Interviewer: How can an antibody grip a site where greasy side chains lie among amides, an acid and polar backbone?

Designer: It has to cover the nonpolar parts without stranding hydrogen-bonding groups. Here the site belongs to a YdgH/BhsA/McbA-like domain-containing protein from Gammaproteobacteria. All structures and outcomes we discuss are computed, so real binding may differ.

Interviewer: The target sequence is: MKKLMFGPIVLAAALLSGCATEMSDRASHVQIIDQAQASQYQFVANVTGTSSLSGVSRQTGYQNAIYEALDKAAGIGAQYVVIDPKSSPSYWATGQVVRATAYKNK

The starting Fv, numbered sequentially along each chain, is: VH: EVQLQESGPGLVKPGGSLSLSCAASGFLFRFSAMSWVRQTPERGLEWVAYIGVSGVAYYAPSTVKGRFTVSRDNAKNTLYLQMNSLTSEDTAVYYCAAGDVVMISYFAYWGQGTLVTVSS VL: DIQMTQSPASLSASVGDRVTITCRASENIKTFLAWYQQKPGKSPKLLVYNANLLQEGVPSRFSGSGSGTDFSLTISSLQPEDFATYYCQHVDYGGYTFGSGTKLEIK

Here is the predicted structure of the unmutated complex.
């Protein structure tokens, strides 16, 4: 049963860039939503994901920071996150920061 | 640069089926919600289907329910729309559209559109 | 279900004019509204999201405003390339509703 569900497929998706980290199993179950959808859910906490990748690696860094934010949200029992609109890949920054608001079912 | 490119046949008879695809590049497809939107001069823009980041699909309730299936292949960065039991009311330009992780519900990126004609 | 009423249906204006297009929702939709531009033969282009946030690459002469039920898109100094049809869109987790469009013609 559980062996057929995950593993290599998730890892293959994460390897689109050479420095990509893996998305954790629990993070894969957190749904990204926008603010319009959040009103039907209960606020849990703010979470932050980070990566030191920048410049030409900024997209990989942004992806890794999203993975960390999702993992942290799952770790506090959240099922949904809203990514802060100011959280976008930056070529010139020294790294990427993804700020998110975590929610759960009421 | 972001690109969305629709494909699929342009002409089908009533009662027939048609499969559309949309190839995507230049953005984090894995984290984007994807949609199909269609347009006619008479009805304007009409949302058809949405598939979220997690693969959960939603459909416009009265026009496409049970006849259309949206799916995605994240390994190929491709969105699909399977359309069955087509009628003349389904004739339209079909667009592939995408949100971003910070604007999931807004259509930040659009394909060029593909004309689907349902006639005998 | 929410209805989006755009006005005017068409509008003629001169280069350099300030133009305002309006959109009214049938009930309070907070700020969950977008504006799109569509030129003949082209796909729609997102201009504004969340009522007043300008999409990257959109000229600063465009701005969105409003909340609740009444929304507007303003072009502060109309340019020849702004000839297009403009659509508002309500975003809801239960569906998406577009306005019927406003055709802007340049004299």
């Amino acid at each position: 049963m559980k062996k057929l569900m995950f593993g290599p497929i998730v890892l293959a998706a994460a390897l689109l860039s050479g420095c990509a980290t893996e998305m954790s199993d629990r993070a894969s179950h957190v749904q990204i939503i926008d603010q319009a959808q959040a009103s039907q859910y209960q606020f849990v906490a703010n979470v932050t994901g980070t990566s030191s990748l920048s410049g030409v690696s900024r997209q990989t860094g942004y992806q890794n920071a999203i993975y960390e934010a999702l993992d942290k949200a799952a770790g506090i029992g959240a099922q949904y996150v809203v990514i802060d609109p100011k959280s976008s890949p930056s070529y010139w920054a020294t790294g990427q920061v993804v700020r998110a608001t975590a929610y759960k079912n009421k | 640069e972001v690109q969305l490119q629709e494909s699929g046949p342009g002409l089908v008879k009533p009662g027939g089926s048609l499969s559309l695809s949309c190839a995507a590049s230049g953005f984090l497809f894995r984290f984007s919600a994807m949609s199909w939107v269609r347009q006619t001069p008479e009805r304007g823009l009409e949302w058809v289907a949405y598939i979220g980041v997690s693969g959960v699909a939603y459909y416009a309730p009265s026009t496409v329910k049970g006849r259309f299936t949206v799916s995605r292949d994240n390994a190929k960065n491709t969105l699909y729309l399977q359309m069955n039991s087509l009628t003349s009311e389904d004739t339209a330009v079909y667009y592939c559209a995408a949100g971003d992780v910070v604007m999931i519900s807004y259509f930040a990126y659009w394909g060029q559109g593909t004309l689907v004609t349902v006639s005998s | 279900d929410i209805q989006m009423t755009q006005s005017p249906a068409s509008l003629s204006a001169s280069v350099g004019d300030r133009v305002t297009i309006t959109c009214r929702a049938s009930e309070n939709i907070k700020t969950f509204l977008a504006w799109y531009q569509q030129k003949p033969g082209k796909s729609p282009k997102l201009l504004v999201y969340n009522a007043n946030l300008l999409q990257e690459g959109v000229p600063s002469r465009f701005s969105g405003s409003g909340s609740g039920t009444d929304f507007s898109l303003t072009i502060s100094s109309l340019q020849p390339e702004d000839f297009a049809t403009y659509y508002c869109q309500h975003v809801d987790y239960g569906g998406y509703t577009f306005g019927s469009g406003t055709k802007l013609e340049i004299k």

What does heavy p.Val53Thr/p.Ser54Ala do in CDR-H2?

Designer: Val53 has no steady contact, and Ser54 grazes target Gln31. Predicted affinity increases greatly, making this the parent sequence. Thr53 meets target Ile32 and hydrogen-bonds to its backbone, while Ala54 rests against target His29 and Gln31. The added hydroxyl plausibly anchors the loop, though either swap could contribute.

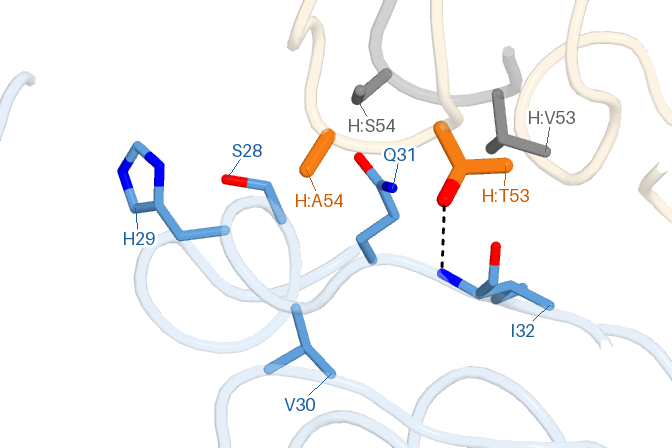
Heavy p.Val53Thr/p.Ser54Ala near target His29, Gln31 and Ile32, with old side chains gray, new ones orange and target residues blue. Here and below, any dashes link polar atoms that lie close in one sampled model; the description keeps to bonds found in a majority of the models.

Interviewer: And heavy p.Gly52Ser/p.Ile104Gln?

Designer: Gly52 skims target Gln31; Ile104, in CDR-H3, contacts target Ile32, Ile33 and Asp34. The pair is expected to enhance affinity and is carried forward. Gln104 retains both isoleucine contacts and a backbone hydrogen bond to Asp34. Heavy Ser52 and Val56 now meet Gln31, perhaps improving the fit, but the swaps' effects are inseparable.

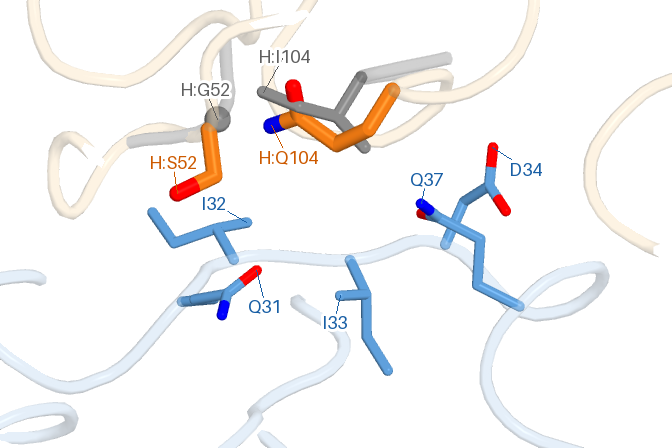
Heavy p.Gly52Ser/p.Ile104Gln with target Gln31 through Asp34.

Interviewer: What about heavy p.Leu28Met/p.Thr53Ile?

Designer: Leu28, in CDR-H1, lies against target Tyr62, and Thr53 bonds to the Ile32 backbone. Predicted affinity decreases sharply. Met28 keeps Tyr62 and adds target Gln63, but Ile53 lacks the hydroxyl, and heavy Ala54 loses its contacts. I suspect the missing hydrogen bond.

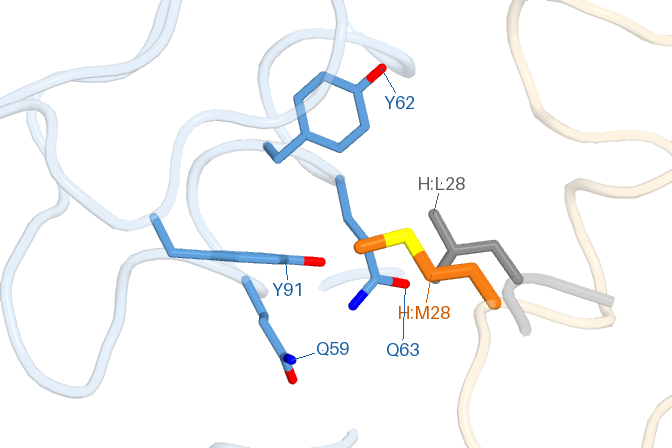
Heavy p.Leu28Met beside target Tyr62 and Gln63.

Interviewer: How does heavy p.Ser105Ile fare?

Designer: Ser105 bonds to target Asp34 through both backbone and side chain. This swap is expected to reduce affinity. Isoleucine keeps the backbone bond and touches target Gln37, apparently a poor trade for a hydroxyl facing a carboxylate.

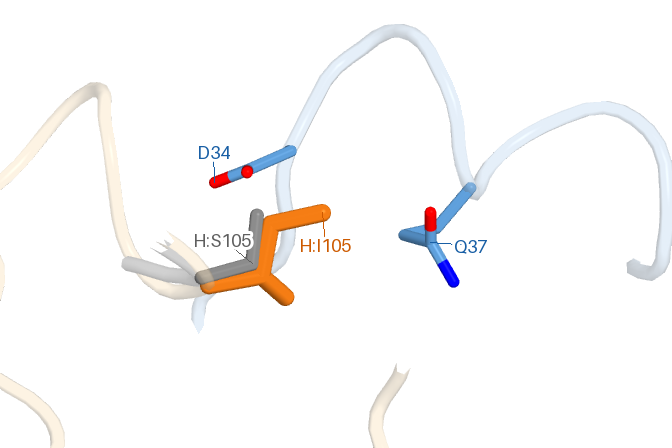
Heavy p.Ser105Ile near target Asp34 and Gln37, with the old binder superposed on the new pose.

Interviewer: And heavy p.Val102Ser?

Designer: Val102 covers target Ile83 and Pro85. Predicted affinity is essentially unchanged, so the parent sequence stays. Serine keeps only Pro85, while light Tyr93 gains target Tyr41, possibly compensating.

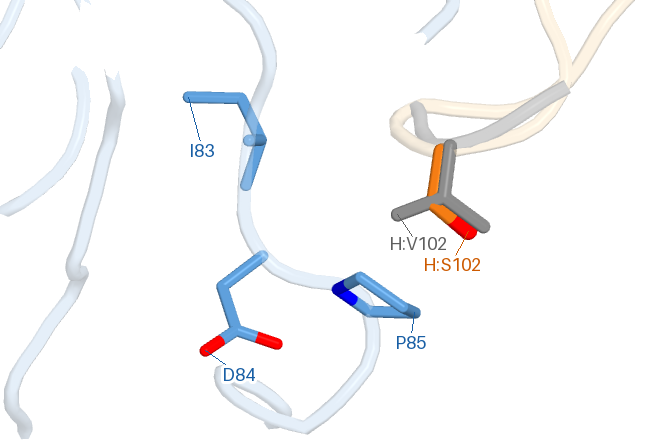
Heavy p.Val102Ser beside target Ile83, Asp84 and Pro85.

Interviewer: What happens with heavy p.Ser52Gly and light p.Tyr96Val together?

Designer: Ser52 rests on target Gln31, and Tyr96 brushes target Gln37. Predicted affinity holds level, and neither swap is kept. Gly52 only skims Gln31 and Val96 has no steady partner, while heavy Ser105 gains a bond to Gln37. Neither original side chain seems essential.

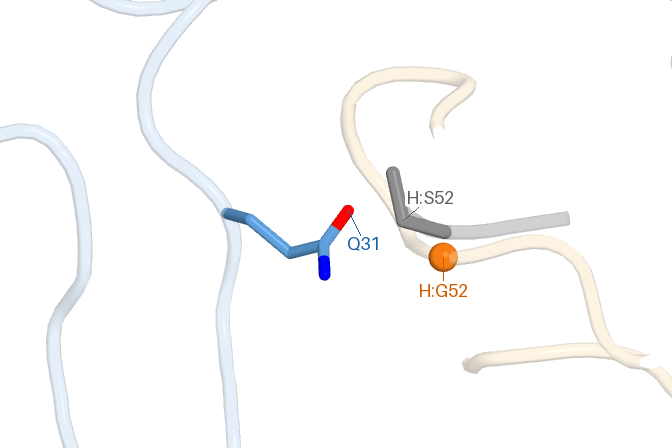
Heavy p.Ser52Gly next to target Gln31.

Interviewer: What about heavy p.Leu28Thr/p.Ser105Lys?

Designer: These replace the contact with target Tyr62 and the hydroxyl bonding to Asp34. Predicted affinity decreases steeply. The mutant cannot be placed reliably, so its contacts are unknown. Lysine might seem suited to an acid, but nothing here supports that pairing or separates the swaps.

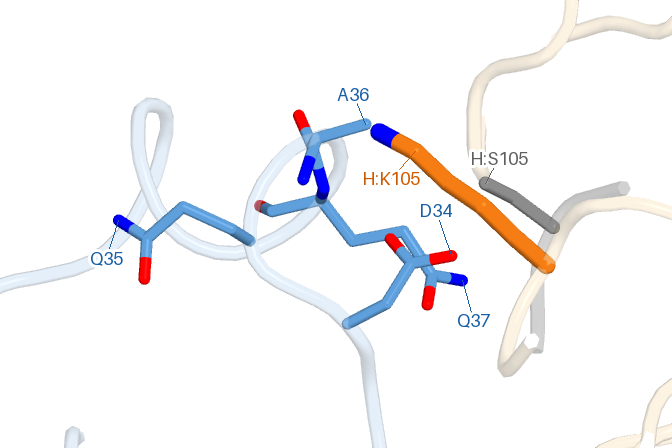
Heavy p.Ser105Lys near target Asp34 through Gln37, with the mutant superposed on the parent sequence's pose.

Interviewer: And heavy p.Met103Asp?

Designer: Met103 sits at the fringe of target Asp34. Predicted affinity decreases. Aspartate makes equally marginal contact, so repulsion between the acids is my inference.

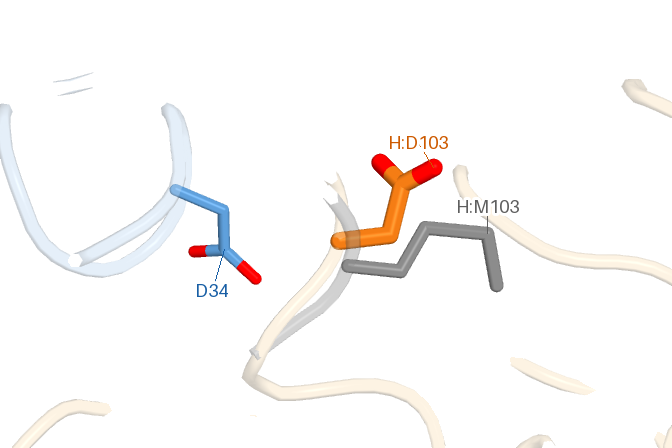
Heavy p.Met103Asp near target Asp34.

Interviewer: What does heavy p.Ser52Ile do?

Designer: Serine there contacts target Gln31. The swap is expected to reduce affinity greatly. Isoleucine still meets Gln31, but heavy Thr53 loses its bond to Ile32, and heavy Ala54 leaves His29. Branched bulk probably displaces the loop.

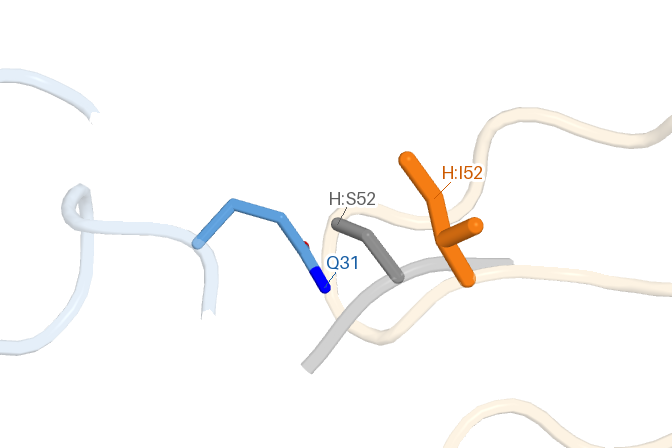
Heavy p.Ser52Ile beside target Gln31.

Interviewer: And heavy p.Val101Leu?

Designer: In the parent sequence, Val101 touches target Ile83. Predicted affinity hardly moves, so valine stays. Leucine additionally reaches target Ile32, Tyr62 and Ile66, yet that wider coverage brings no evident benefit; the contacts don't explain why.

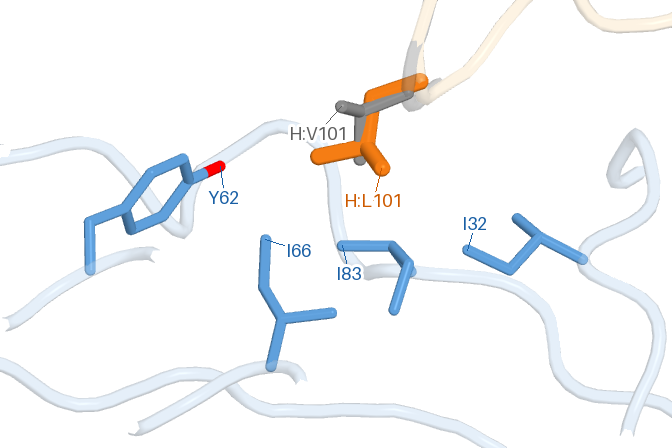
Heavy p.Val101Leu among target Ile32, Tyr62, Ile66 and Ile83.

Interviewer: How about heavy p.Ala54Gln?

Designer: Ala54 nestles against target His29 and Gln31. Predicted affinity decreases markedly. Glutamine keeps only Gln31, heavy Ser52 and Val56 lose that residue, and heavy Thr53's bond disappears. Again, a larger side chain seems to unseat CDR-H2.

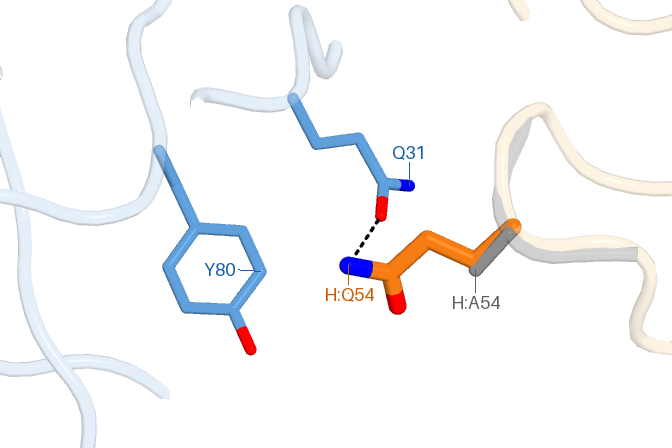
Heavy p.Ala54Gln with target Gln31 and Tyr80, the old binder superposed on the new pose.

Interviewer: And heavy p.Met103Arg?

Designer: The methionine just grazes target Asp34. Predicted affinity stays about the same, and Met103 remains. Arginine is no more engaged, suggesting that a positive charge is tolerated without forming a useful salt bridge.

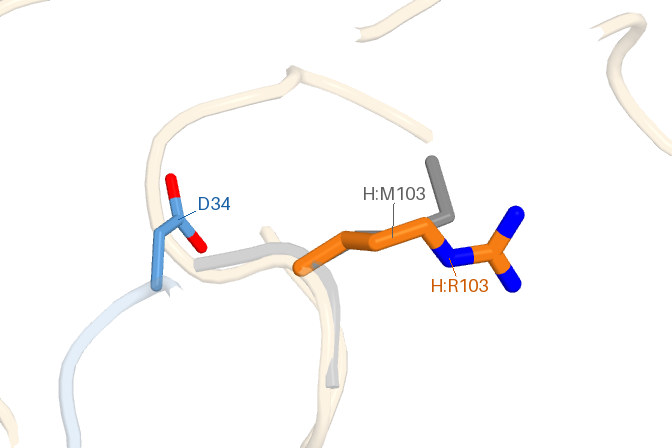
Heavy p.Met103Arg near target Asp34.

Interviewer: What comes of heavy p.Leu28Asn/p.Phe31Gly?

Designer: Leu28 contacts target Tyr62, while Phe31 spans target Ile32, Gln63, Ile66 and Tyr67. The pair is expected to reduce affinity severely. No dependable binding arrangement emerges. Stripping so much nonpolar surface from CDR-H1 is the likely cause, with each swap's share unknown.

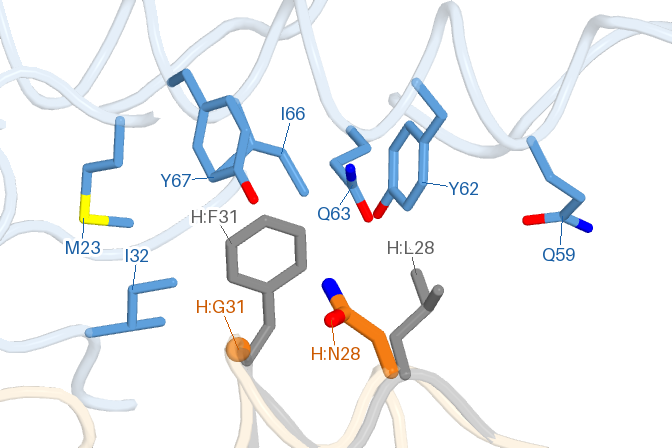
Heavy p.Leu28Asn/p.Phe31Gly near target Ile32, Tyr62, Ile66 and Tyr67, with the mutant superposed on the parent sequence's pose.

Interviewer: And heavy p.Val101Tyr with light p.Phe32Leu?

Designer: Val101 touches target Ile83, and Phe32 touches target Ala36. Predicted affinity decreases. Tyr101 trades Ile83 for Tyr62, while Leu32 keeps Ala36. Tyrosine may be too large for its slot, although losing the light chain's ring could also matter.

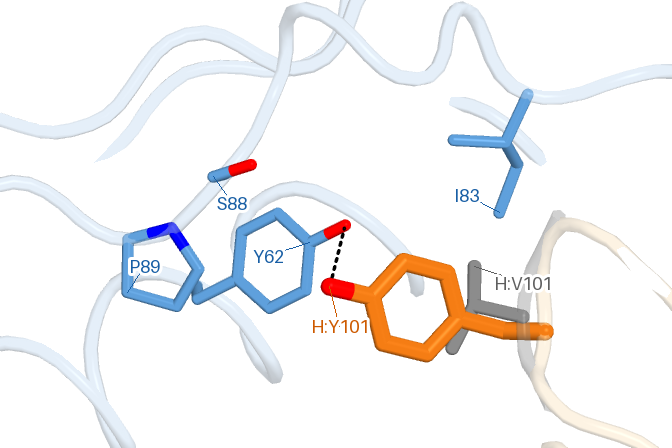
Heavy p.Val101Tyr with target Tyr62 and Ile83.

Interviewer: What about heavy p.Leu28Ser/p.Gln104Ser?

Designer: Leu28 covers target Tyr62; Gln104 lies along target Ile32 and Ile33 and bonds to Asp34. Predicted affinity decreases substantially. Ser28 has no steady contact, and Ser104 leaves both isoleucines despite new hydrogen bonds to Asp34 and Gln37. Those bonds apparently cannot replace the lost packing.

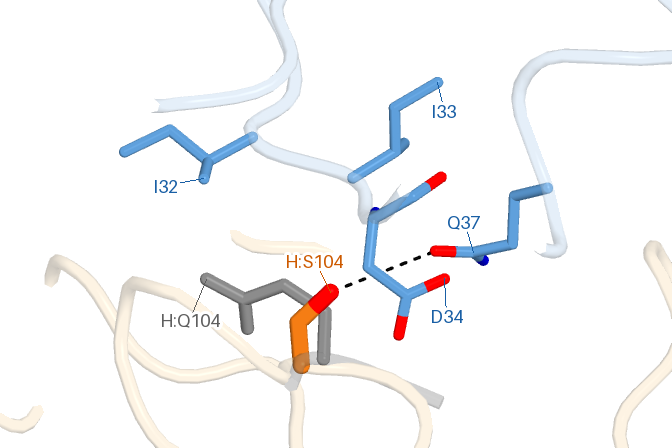
Heavy p.Gln104Ser beside target Ile32, Ile33, Asp34 and Gln37.

Interviewer: And heavy p.Arg30Gln?

Designer: Arg30, in CDR-H1, leans on target Tyr67 and hydrogen-bonds to it. This swap is expected to enhance affinity, and the mutant becomes the parent sequence. Gln30 bonds to both Gln63 and Tyr67. A shorter, neutral amide that can donate and accept seems better matched to this helix face.

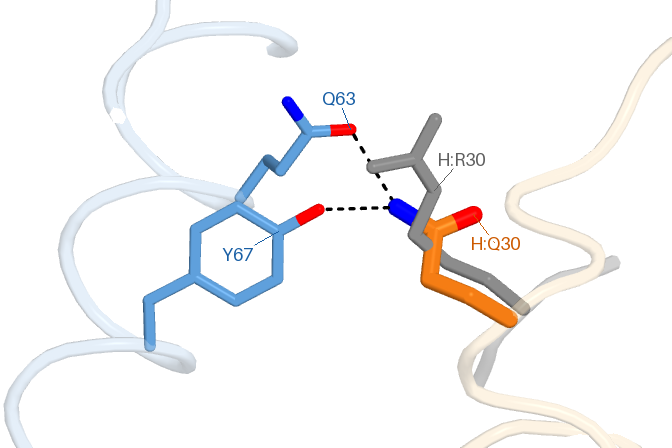
Heavy p.Arg30Gln with target Gln63 and Tyr67.

Interviewer: What does heavy p.Gln30Arg/p.Ala54Gly do?

Designer: Gln30 has those hydrogen bonds, and Ala54 contacts target His29 and Gln31. Predicted affinity decreases sharply. Arg30 touches target Met23 and Tyr67 without the bonds, and Gly54 merely skims target Ser28 through Gln31. The drop exceeds the earlier difference between arginine and glutamine, suggesting that alanine's methyl matters too.

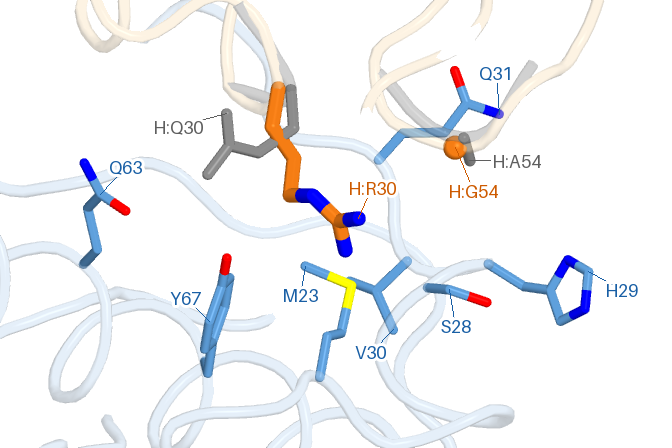
Heavy p.Gln30Arg/p.Ala54Gly with target Met23, His29, Gln31, Gln63 and Tyr67.

Interviewer: Which design comes out best overall?

Designer: The one carrying heavy p.Arg30Gln/p.Gly52Ser/p.Val53Thr/p.Ser54Ala/p.Ile104Gln, with the light chain unchanged. Its interface is confidently modelled, and its predicted affinity is far above the start's.

Its sequence is: VH: EVQLQESGPGLVKPGGSLSLSCAASGFLFQFSAMSWVRQTPERGLEWVAYISTAGVAYYAPSTVKGRFTVSRDNAKNTLYLQMNSLTSEDTAVYYCAAGDVVMQSYFAYWGQGTLVTVSS VL: DIQMTQSPASLSASVGDRVTITCRASENIKTFLAWYQQKPGKSPKLLVYNANLLQEGVPSRFSGSGSGTDFSLTISSLQPEDFATYYCQHVDYGGYTFGSGTKLEIK

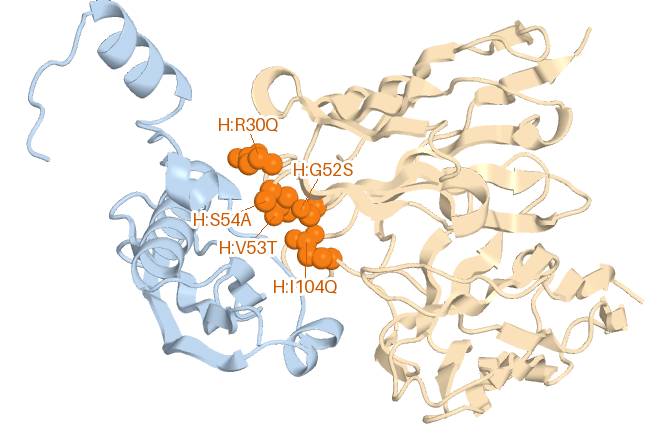
The final complex, target pale blue and binder pale orange, with side chains differing from the start as orange spheres.

Interviewer: So what does this target want from a binder?

Designer: The predictions favor a close fit along target His29 to Asp34: a small residue at heavy 52, threonine at 53 to bond with the Ile32 backbone, and alanine at 54. Heavy 104 seems to need enough length to cover Ile32 and Ile33, and heavy 105 a hydroxyl for Asp34.

Against the helix from target Tyr62 to Tyr67, they favor heavy Gln30 for hydrogen bonding, flanked by nonpolar Leu28 and Phe31, whose importance is inferred from paired swaps only. Heavy 101 accepts valine or leucine near target Ile83, while 102 tolerates serine. Light Phe32 and Tyr93 supply contacts to target Ala36 and Gln37.

They argue against bulk at heavy 52 or 54, an acid at 103, and giving up well-placed hydroxyls or nonpolar cover for extra contacts elsewhere.